The target is a bacterial protein containing a stress-response A/B barrel domain. The site explored here spans two of its helices and a neighbouring strand whose backbone is open to hydrogen bonding. Every structure and outcome below was computed, and none comes from a binding measurement.

Target sequence: MIKHLVLFQFKEPKLKALDEAAAQLKALLGVVPSLRSMEVGVDFVKSERSMDLSLIATFDDEAGLEAYIHHPAHQEVATFIKAHALLSKACDYQF

Starting nanobody, numbered sequentially rather than by an antibody scheme: EVQLVESGGGLVQAGGSLRLSCAASGFTFDEYNTYWYRQAPGKEREWVAAILYPGTTLYADSVKGRFTISRDNSKNTVYLQMNSLKPEDTAVYYCNVRTIENGQIAEQYWGQGTQVTVSS

Predicted starting complex, target first:
């Protein structure tokens, strides 16, 4: 199986944008056929090294991850996040 | 008891418009993500549109610019306005609601579907 982890930092003001991004990401579960799980969290430590929001998604294989990346619903969510994010970092690994 | 009832389907000529409704009882839409799906004969059910908290809408590429999903909380109803209809939009349209907890679908409900037929 594959785990797709992404961390985001958002532009200020960010509280509403973080809530909306989390809702949009969670909404992909059941819409994107290859998406097996989608956990989303907003950071509570808020230290200098902290990011603002994380997702952890799972797929059966790399084809499933690729289908997710190109799915229209995901692309809509990605467009929203790109408009609000300062940066993102990802890690994709097998488990 | 949770129920979703779709209505507003029918026969329309290509280029025409229809407005589908999804009325809820036993819950309020503002606590759930709401989705429209469709299924043409002999094909898999496909996602069409979604309306999310706080009101963000998402659309499949095939319907962007033609379909609009909206929610009226005072009537506990979600709508799908379908404009510029094409024969390929012919399908049974289904309303679905769900919640997500701990990375998984926690609650999910489907309506019975409403038939949309677009003649050329």
């Amino acid at each position: 199986m594959i785990k797709h982890l992404v961390l985001f930092q958002f532009k200020e003001p960010k509280l509403k944008a973080l809530d909306e991004a989390a809702a949009q990401l969670k909404a992909l579960l059941g819409v994107v056929p290859s998406l097996r799980s989608m956990e989303v969290g907003v950071d509570f430590v808020k230290s200098e090294r902290s990011m603002d929001l994380s997702l952890i998604a799972t797929f059966d294989d790399e084809a499933g991850l690729e289908a997710y990346i190109h799915h229209p619903a995901h692309q809509e969510v990605a467009t929203f996040i790109k408009a609000h994010a300062l940066l993102s970092k990802a890690c994709d690994y097998q488990f | 008891e949770v129920q979703l009832v779709e209505s507003g389907g029918g026969l329309v000529q290509a280029g025409g418009s229809l407005r589908l409704s999804c009325a809820a009882s036993g819950f309020t839409f503002d606590e759930y993500n709401t989705y429209w799906y469709r299924q043409a004969p002999g094909k898999e059910r496909e996602w069409v549109a979604a309306i999310l908290y706080p009101g963000t809408t998402l659309y499949a590429d095939s319907v962007k610019g033609r379909f609009t999903i909206s929610r009226d909380n005072s009537k506990n109803t979600v709508y799908l306005q379908m404009n510029s209809l094409k024969p390929e939009d012919t399908a049974v349209y289904y309303c679905n609601v769900r919640t997500i907890e701990n990375g998984q679908i926690a609650e999910q409900y489907w309506g019975q579907g409403t038939q949309v037929t677009v003649s050329s």

In the starting model, the nanobody reached repeatedly for the target's backbone. Its Tyr35 (CDR1) and Tyr37 (framework) hydrogen-bonded to the main chain of target Ala27 and Gly30, respectively. In CDR3, Arg98 did the same with target Leu29, Gly103 paired backbone to backbone with target Met38, and Ile100 and Ile105 rested against Leu29. CDR2 lay along the helix carrying target Glu20 and Gln24. This design was the first lead, and each variant was built on the current lead and compared with it. Mutations always refer to the nanobody.

The first variant, Asn33→His/Leu58→Tyr/Gly103→Ser, weakened the modelled interaction. Asn33 in CDR1 had only grazed target Ala27, while Leu58 in CDR2 had leaned on target Glu76 and Gly103 had paired with the strand. The variant could not be placed reliably on the target, so its new contacts are unknown.

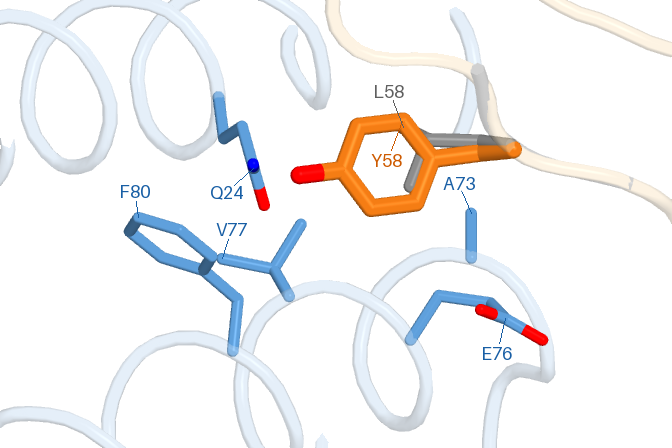
Leu58→Tyr laid onto the earlier design's pose, with the old side chain gray, the new one orange and target residues, including Gln24, Glu76 and Val77, blue. Throughout, dashed lines are the polar contacts of just the one model drawn; the text counts only contacts that most of the models share.

Tyr35→His/Leu58→Val/Gly103→Glu was predicted to destabilize the complex. No trustworthy binding geometry emerged. Histidine may be too short to reproduce tyrosine's hydrogen bond to target Ala27, and a glutamate at 103 would bring negative charge toward target Glu39, but both explanations are inferences.

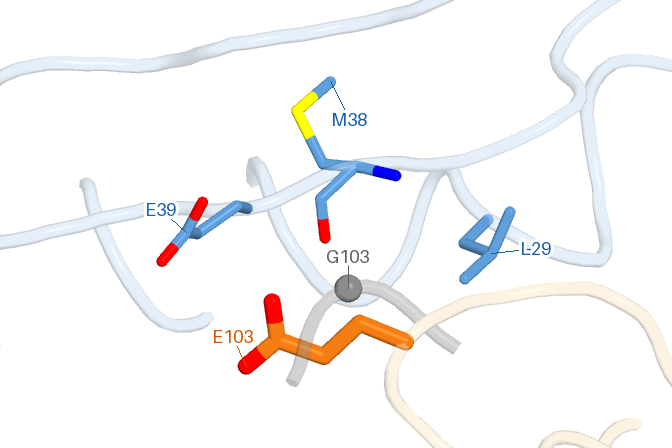
Gly103→Glu with target Leu29, Met38 and Glu39.

With Tyr35→Trp/Thr56→Ser/Ile105→Met, the modelled interaction got weaker. Thr56 in CDR2 had hydrogen-bonded to target Glu20 and sat against Gln24, and Ile105 had covered target Leu29. Each replacement stayed in its chemical family, yet the nanobody's position became uncertain, suggesting that exact shape mattered at one or more of these sites.

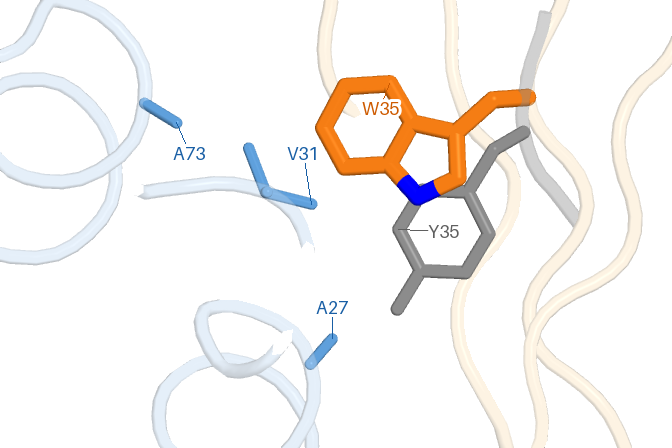
Tyr35→Trp with target Ala27, Val31 and Ala73.

Next came Leu58→Tyr/Tyr59→Trp/Ile105→Ala, which lowered the predicted stability of the complex. It enlarged two CDR2 residues near target Glu76 and removed most of a hydrophobic side chain from beside target Leu29. Crowding or lost packing could be responsible, but there was no dependable structure to decide between them.

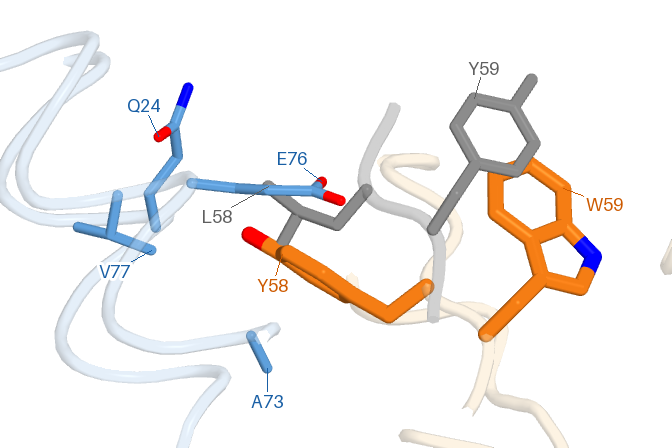
Leu58→Tyr/Tyr59→Trp with target Gln24, Ala73, Glu76 and Val77.

Pro54→Ile/Arg98→Leu/Asn102→Gly made the modelled interaction much stronger. In CDR2, Pro54 had only brushed target Glu20, whereas isoleucine settled against both Glu20 and Ala23. A branched hydrocarbon suits alanine's methyl group and the carbon stem of glutamate. Leu98 gave up arginine's hydrogen bond to target Leu29 and scarcely reached Gly30, but the nanobody's Tyr35 now packed against that glycine. Position 102 had no lasting contact before or after. Better packing plausibly outweighed the lost bond, though no single mutation can take the credit. All three were carried forward in the new lead.

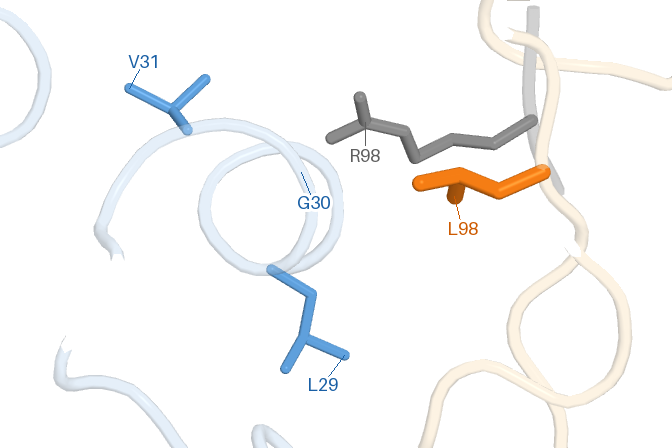
Arg98→Leu with target Leu29, Gly30 and Val31.

Asn33→Leu/Leu58→Asn/Gly103→Leu was predicted to destabilize the complex greatly. In the current lead, Asn33 and Leu58 made only glancing contacts, while Gly103 held the backbone bond to target Met38. Leucine might have disturbed a loop shape that glycine adopts easily, but the model was too uncertain to show it.

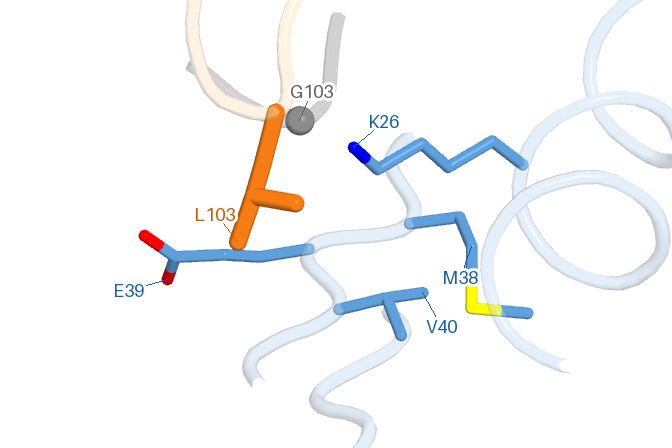
Gly103→Leu laid onto the earlier design's pose, with target Lys26, Met38, Glu39 and Val40.

The variant Leu52→Val/Gly103→Arg/Gln104→Tyr gave a weaker modelled interaction. Arg103 kept the backbone bond and spread over target Ser37, Met38 and Glu39, and Tyr104 also met Ser37. In CDR2, however, the shorter Val52 no longer reached target Gln24, and Thr56 lost its packing against target Glu20, although Leu58 regained target Glu76. The extra contact along the strand apparently did not repay the losses on the helix.

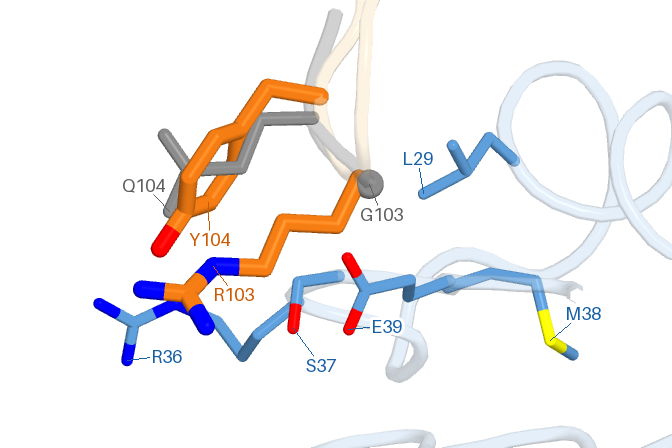
Gly103→Arg/Gln104→Tyr with target Ser37, Met38 and Glu39.

Predicted stability fell sharply with Tyr35→Lys/Ile100→Trp/Gln104→Val. Tyr35 had laid its ring over target Gly30 and Val31, an uncharged patch that probably offers lysine little. Ile100 had fitted against target Lys26 and Leu29, where tryptophan would need much more room. The new side chains could not be located with confidence.

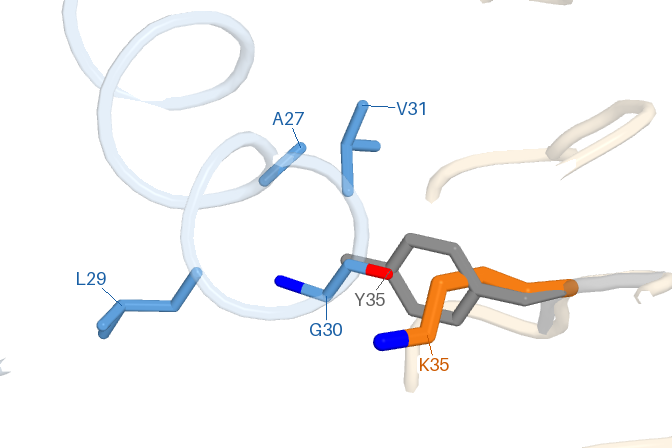
Tyr35→Lys laid onto the earlier design's pose, with target Ala27, Gly30 and Val31.

Tyr35→Phe/Leu52→Val/Gln104→Arg left the modelled interaction far weaker. Phenylalanine lacks tyrosine's hydroxyl, and it lost both the bond to target Ala27 and the contact with Gly30, keeping only Val31. Val52 held target Ala23 but let go of Gln24 and Ala27. Arg104 reached target Ser37, and Leu58 picked up target Gln24, Glu76 and Val77. The loosened hold around Ala27 seems the likeliest cost.

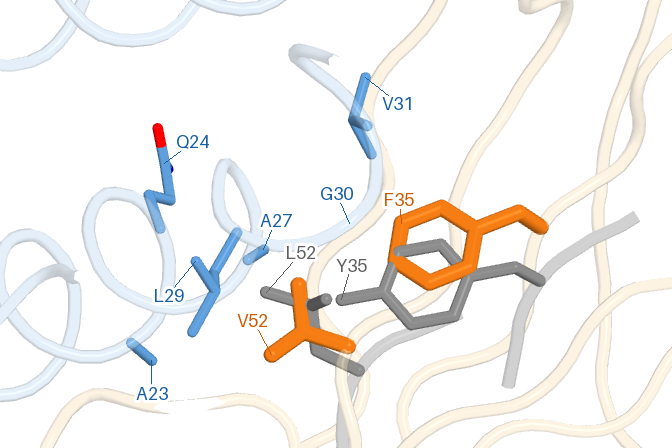
Tyr35→Phe/Leu52→Val with target Ala23, Gln24, Ala27, Gly30 and Val31.

For Leu98→Asn/Gly103→Phe/Gln104→Trp, the prediction was a much less stable complex. Leu98 and Gln104 had touched the target only lightly, so they had little direct contact to lose. Two adjacent large rings may instead have hindered CDR3's approach to target Met38, though no reliable arrangement was found to confirm this.

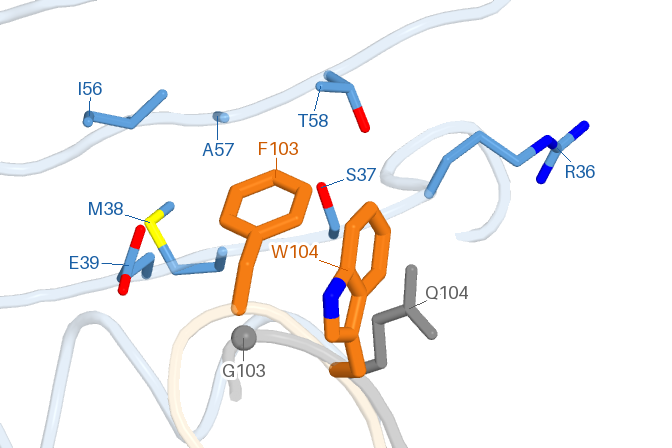
Gly103→Phe/Gln104→Trp laid onto the earlier design's pose, with target Arg36, Ser37, Met38 and Glu39.

Asp30→Ser/Tyr53→Asp/Leu98→Lys left the modelled interaction essentially unchanged, and the current lead was kept. Nanobody position 30 made no steady contact in either form. Asp53 lost the tyrosine's packing against target Ala23, while Lys98 made fuller contact with target Gly30. These effects may have cancelled, or each may have been small. A positive charge at 98 appeared tolerable, so removing arginine's charge was probably not the whole reason for the earlier gain.

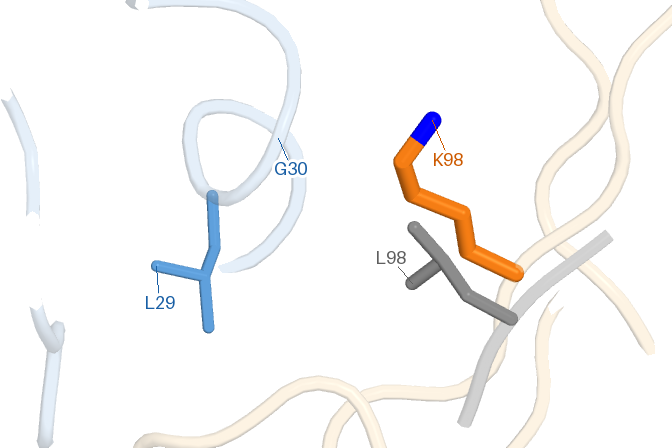
Leu98→Lys with target Leu29 and Gly30.

Thr56→Lys/Tyr59→His/Ile105→Trp strongly destabilized the predicted complex. Lysine near target Glu20 looks attractive on paper, but threonine already bonded to that residue at short range, and a long side chain could overshoot. Tyr59 had merely skimmed target Glu76, and tryptophan may have been too bulky for Ile105's place on target Leu29. The variant's binding geometry remained unresolved.

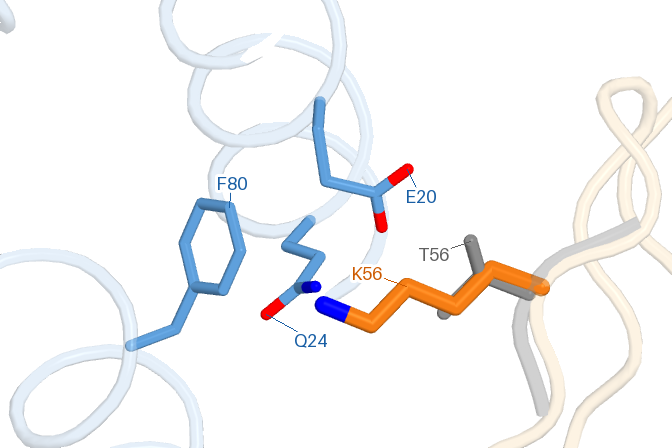
Thr56→Lys laid onto the earlier design's pose, with target Glu20, Gln24 and Phe80.

The modelled interaction became much weaker with Leu52→Asn/Tyr53→Phe/Ile100→Tyr. Phe53 preserved the contact with target Ala23. Tyr100 stayed on target Lys26 and Leu29 and added a hydrogen bond to the Met38 backbone. The polar Asn52, however, lost target Gln24 and Ala27, although the nanobody's Asn33 now met the latter. Losing leucine's hydrophobic cover is a plausible cause, but this variant did not isolate it.

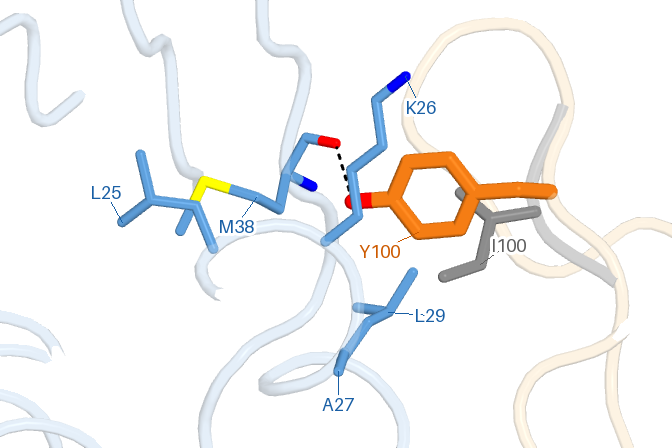
Ile100→Tyr with target Lys26, Leu29 and Met38.

Asn33→Glu/Ile100→Gln/Gln104→Phe brought a large predicted destabilization. It put a charge near target Ala27, a polar amide where isoleucine had met target Leu29, and a ring near target Ser37. The first two look poorly matched to nonpolar neighbours, but without a credible placement of the nanobody, that remains conjecture.

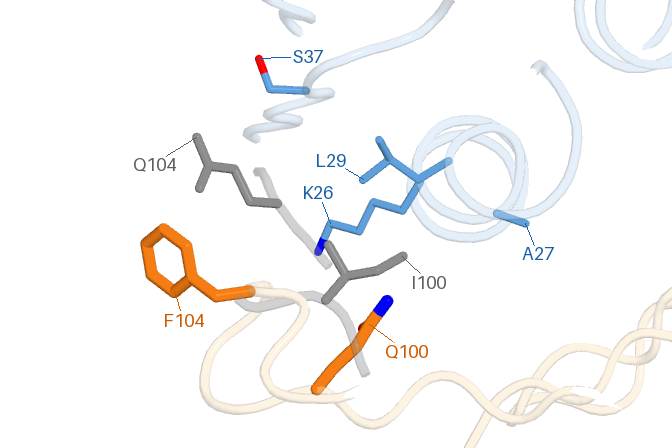
Ile100→Gln/Gln104→Phe laid onto the earlier design's pose, with target Lys26, Ala27, Leu29 and Ser37.

With Tyr35→Pro/Leu98→Ser/Gly103→Trp, the modelled interaction weakened steeply. Pro35 still touched target Val31 but lost Gly30 and the bond to Ala27, and Ser98 stayed marginal. Trp103 retained the backbone pairing and lay against target Met38 and Glu39, so a large residue could fit there, although Ile100 slipped off target Lys26. Gains elsewhere, including a bond from the nanobody's Tyr37 to the target's Val31 backbone, evidently did not compensate.

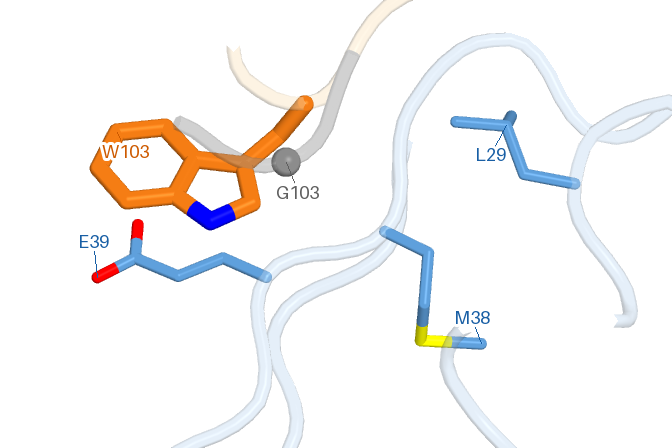
Gly103→Trp with target Leu29, Met38 and Glu39.

Tyr35→Phe/Leu52→Tyr/Leu98→Tyr was predicted to make the complex far less stable. The hydroxyl that bonded to target Ala27 was gone, and larger rings replaced two leucines facing the target between Ala23 and Gly30. They may have crowded the helix, but the model gave no firm picture of their contacts.

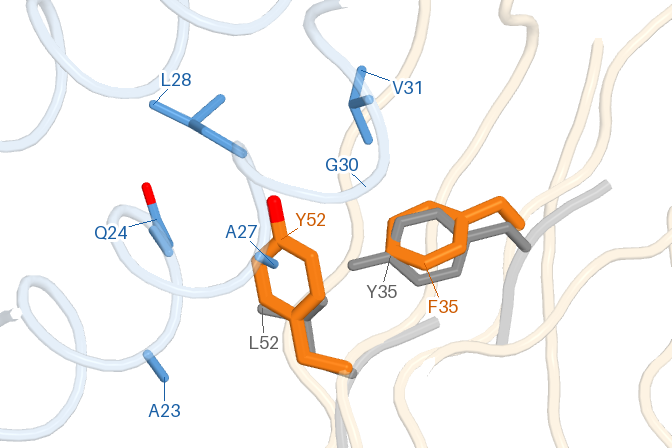
Leu52→Tyr/Tyr35→Phe with target Ala23, Gln24, Ala27, Gly30 and Val31.

Tyr35→Ile/Gly103→Tyr/Gln104→Ser produced a much weaker modelled interaction. Isoleucine's side chain cannot hydrogen-bond to target Ala27, and the other two mutations altered the stretch of CDR3 beside target Ser37 and Met38. Disturbing both regions together may explain why the nanobody found no well-defined position.

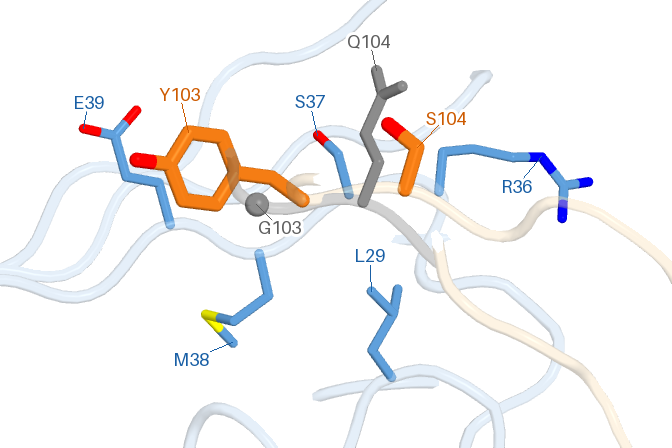
Gly103→Tyr/Gln104→Ser with target Leu29, Ser37, Met38 and Glu39.

Phe29→Val/Thr34→Ile/Gln104→Arg was predicted to stabilize the complex, and the variant became the current lead. Where Gln104 had only grazed target Leu29 and Ser37, the longer arginine rested against Ser37. Nanobody positions 29 and 34, both in CDR1, had no steady target contact before or after, so any contribution from them was presumably indirect. Arg104 had also appeared in a far weaker modelled complex, alongside mutations at 35 and 52, so its contact alone does not establish the cause of this gain.

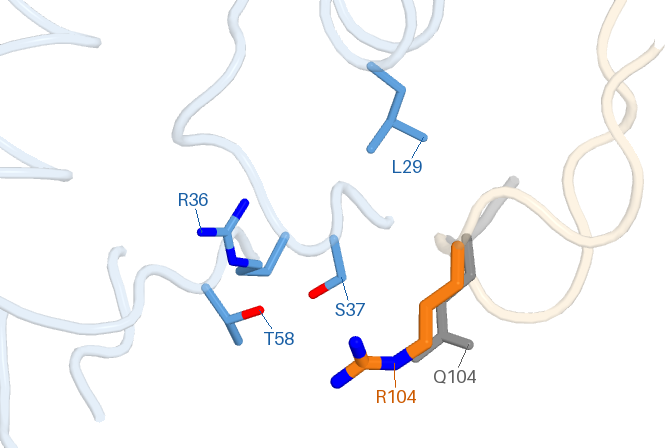
Gln104→Arg with target Leu29, Arg36, Ser37 and Thr58.

Thr56→Asn/Ile100→Phe/Gly103→Asn greatly weakened the modelled interaction. All three original residues had held the target directly: Thr56 at Glu20 and Gln24, Ile100 at Lys26 and Leu29, and Gly103 at Met38. The variant's placement was too doubtful to reveal which replacement mattered most.

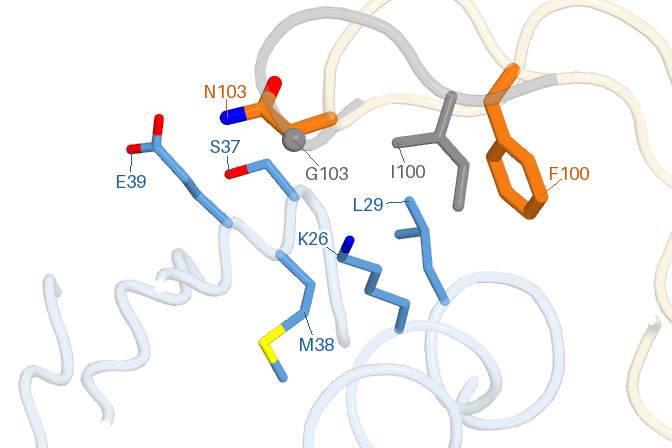
Gly103→Asn/Ile100→Phe with target Lys26, Leu29, Ser37, Met38 and Glu39.

The best design overall therefore carried Phe29→Val/Thr34→Ile/Pro54→Ile/Arg98→Leu/Asn102→Gly/Gln104→Arg. Its modelled interaction was much stronger than the starting nanobody's, and its interface was predicted with confidence.

Final sequence: EVQLVESGGGLVQAGGSLRLSCAASGFTVDEYNIYWYRQAPGKEREWVAAILYIGTTLYADSVKGRFTISRDNSKNTVYLQMNSLKPEDTAVYYCNVLTIEGGRIAEQYWGQGTQVTVSS

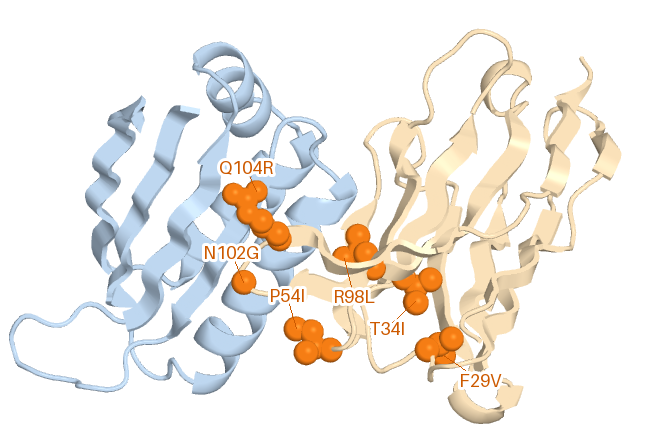
The whole final complex, with the target pale blue, the nanobody pale orange and the side chains that differ from the start as orange spheres.

For this target, the predictions favor a binder that hydrogen-bonds to exposed backbone and surrounds those bonds with well-fitted hydrophobic side chains. The nanobody's Tyr35 and Tyr37 supplied hydroxyls for target Ala27 and Gly30, and Gly103 paired with target Met38. Along the helix, they favor nonpolar Leu52 and Ile54 around target Ala23, with the short, polar Thr56 bonding to target Glu20. Aliphatic Ile100 and Ile105 covered target Leu29, and the long Arg104 reached target Ser37. From the framework, Trp47 lay on target Val31 and Ala73 and Lys64 formed a salt bridge with target Glu76, though neither was varied.

The predictions argue against replacing Tyr35, Leu52, Thr56, Ile100, Gly103 or Ile105. Every variant that did so fared worse, even with conservative substitutions, although the mutations always came in groups and the blame is shared. Added bulk in CDR3 sometimes made new contacts, but it never rescued a variant that had loosened its hold on the helix. What the predictions favored was keeping that core intact and building on positions, such as 54 and 104, that had only just reached the target.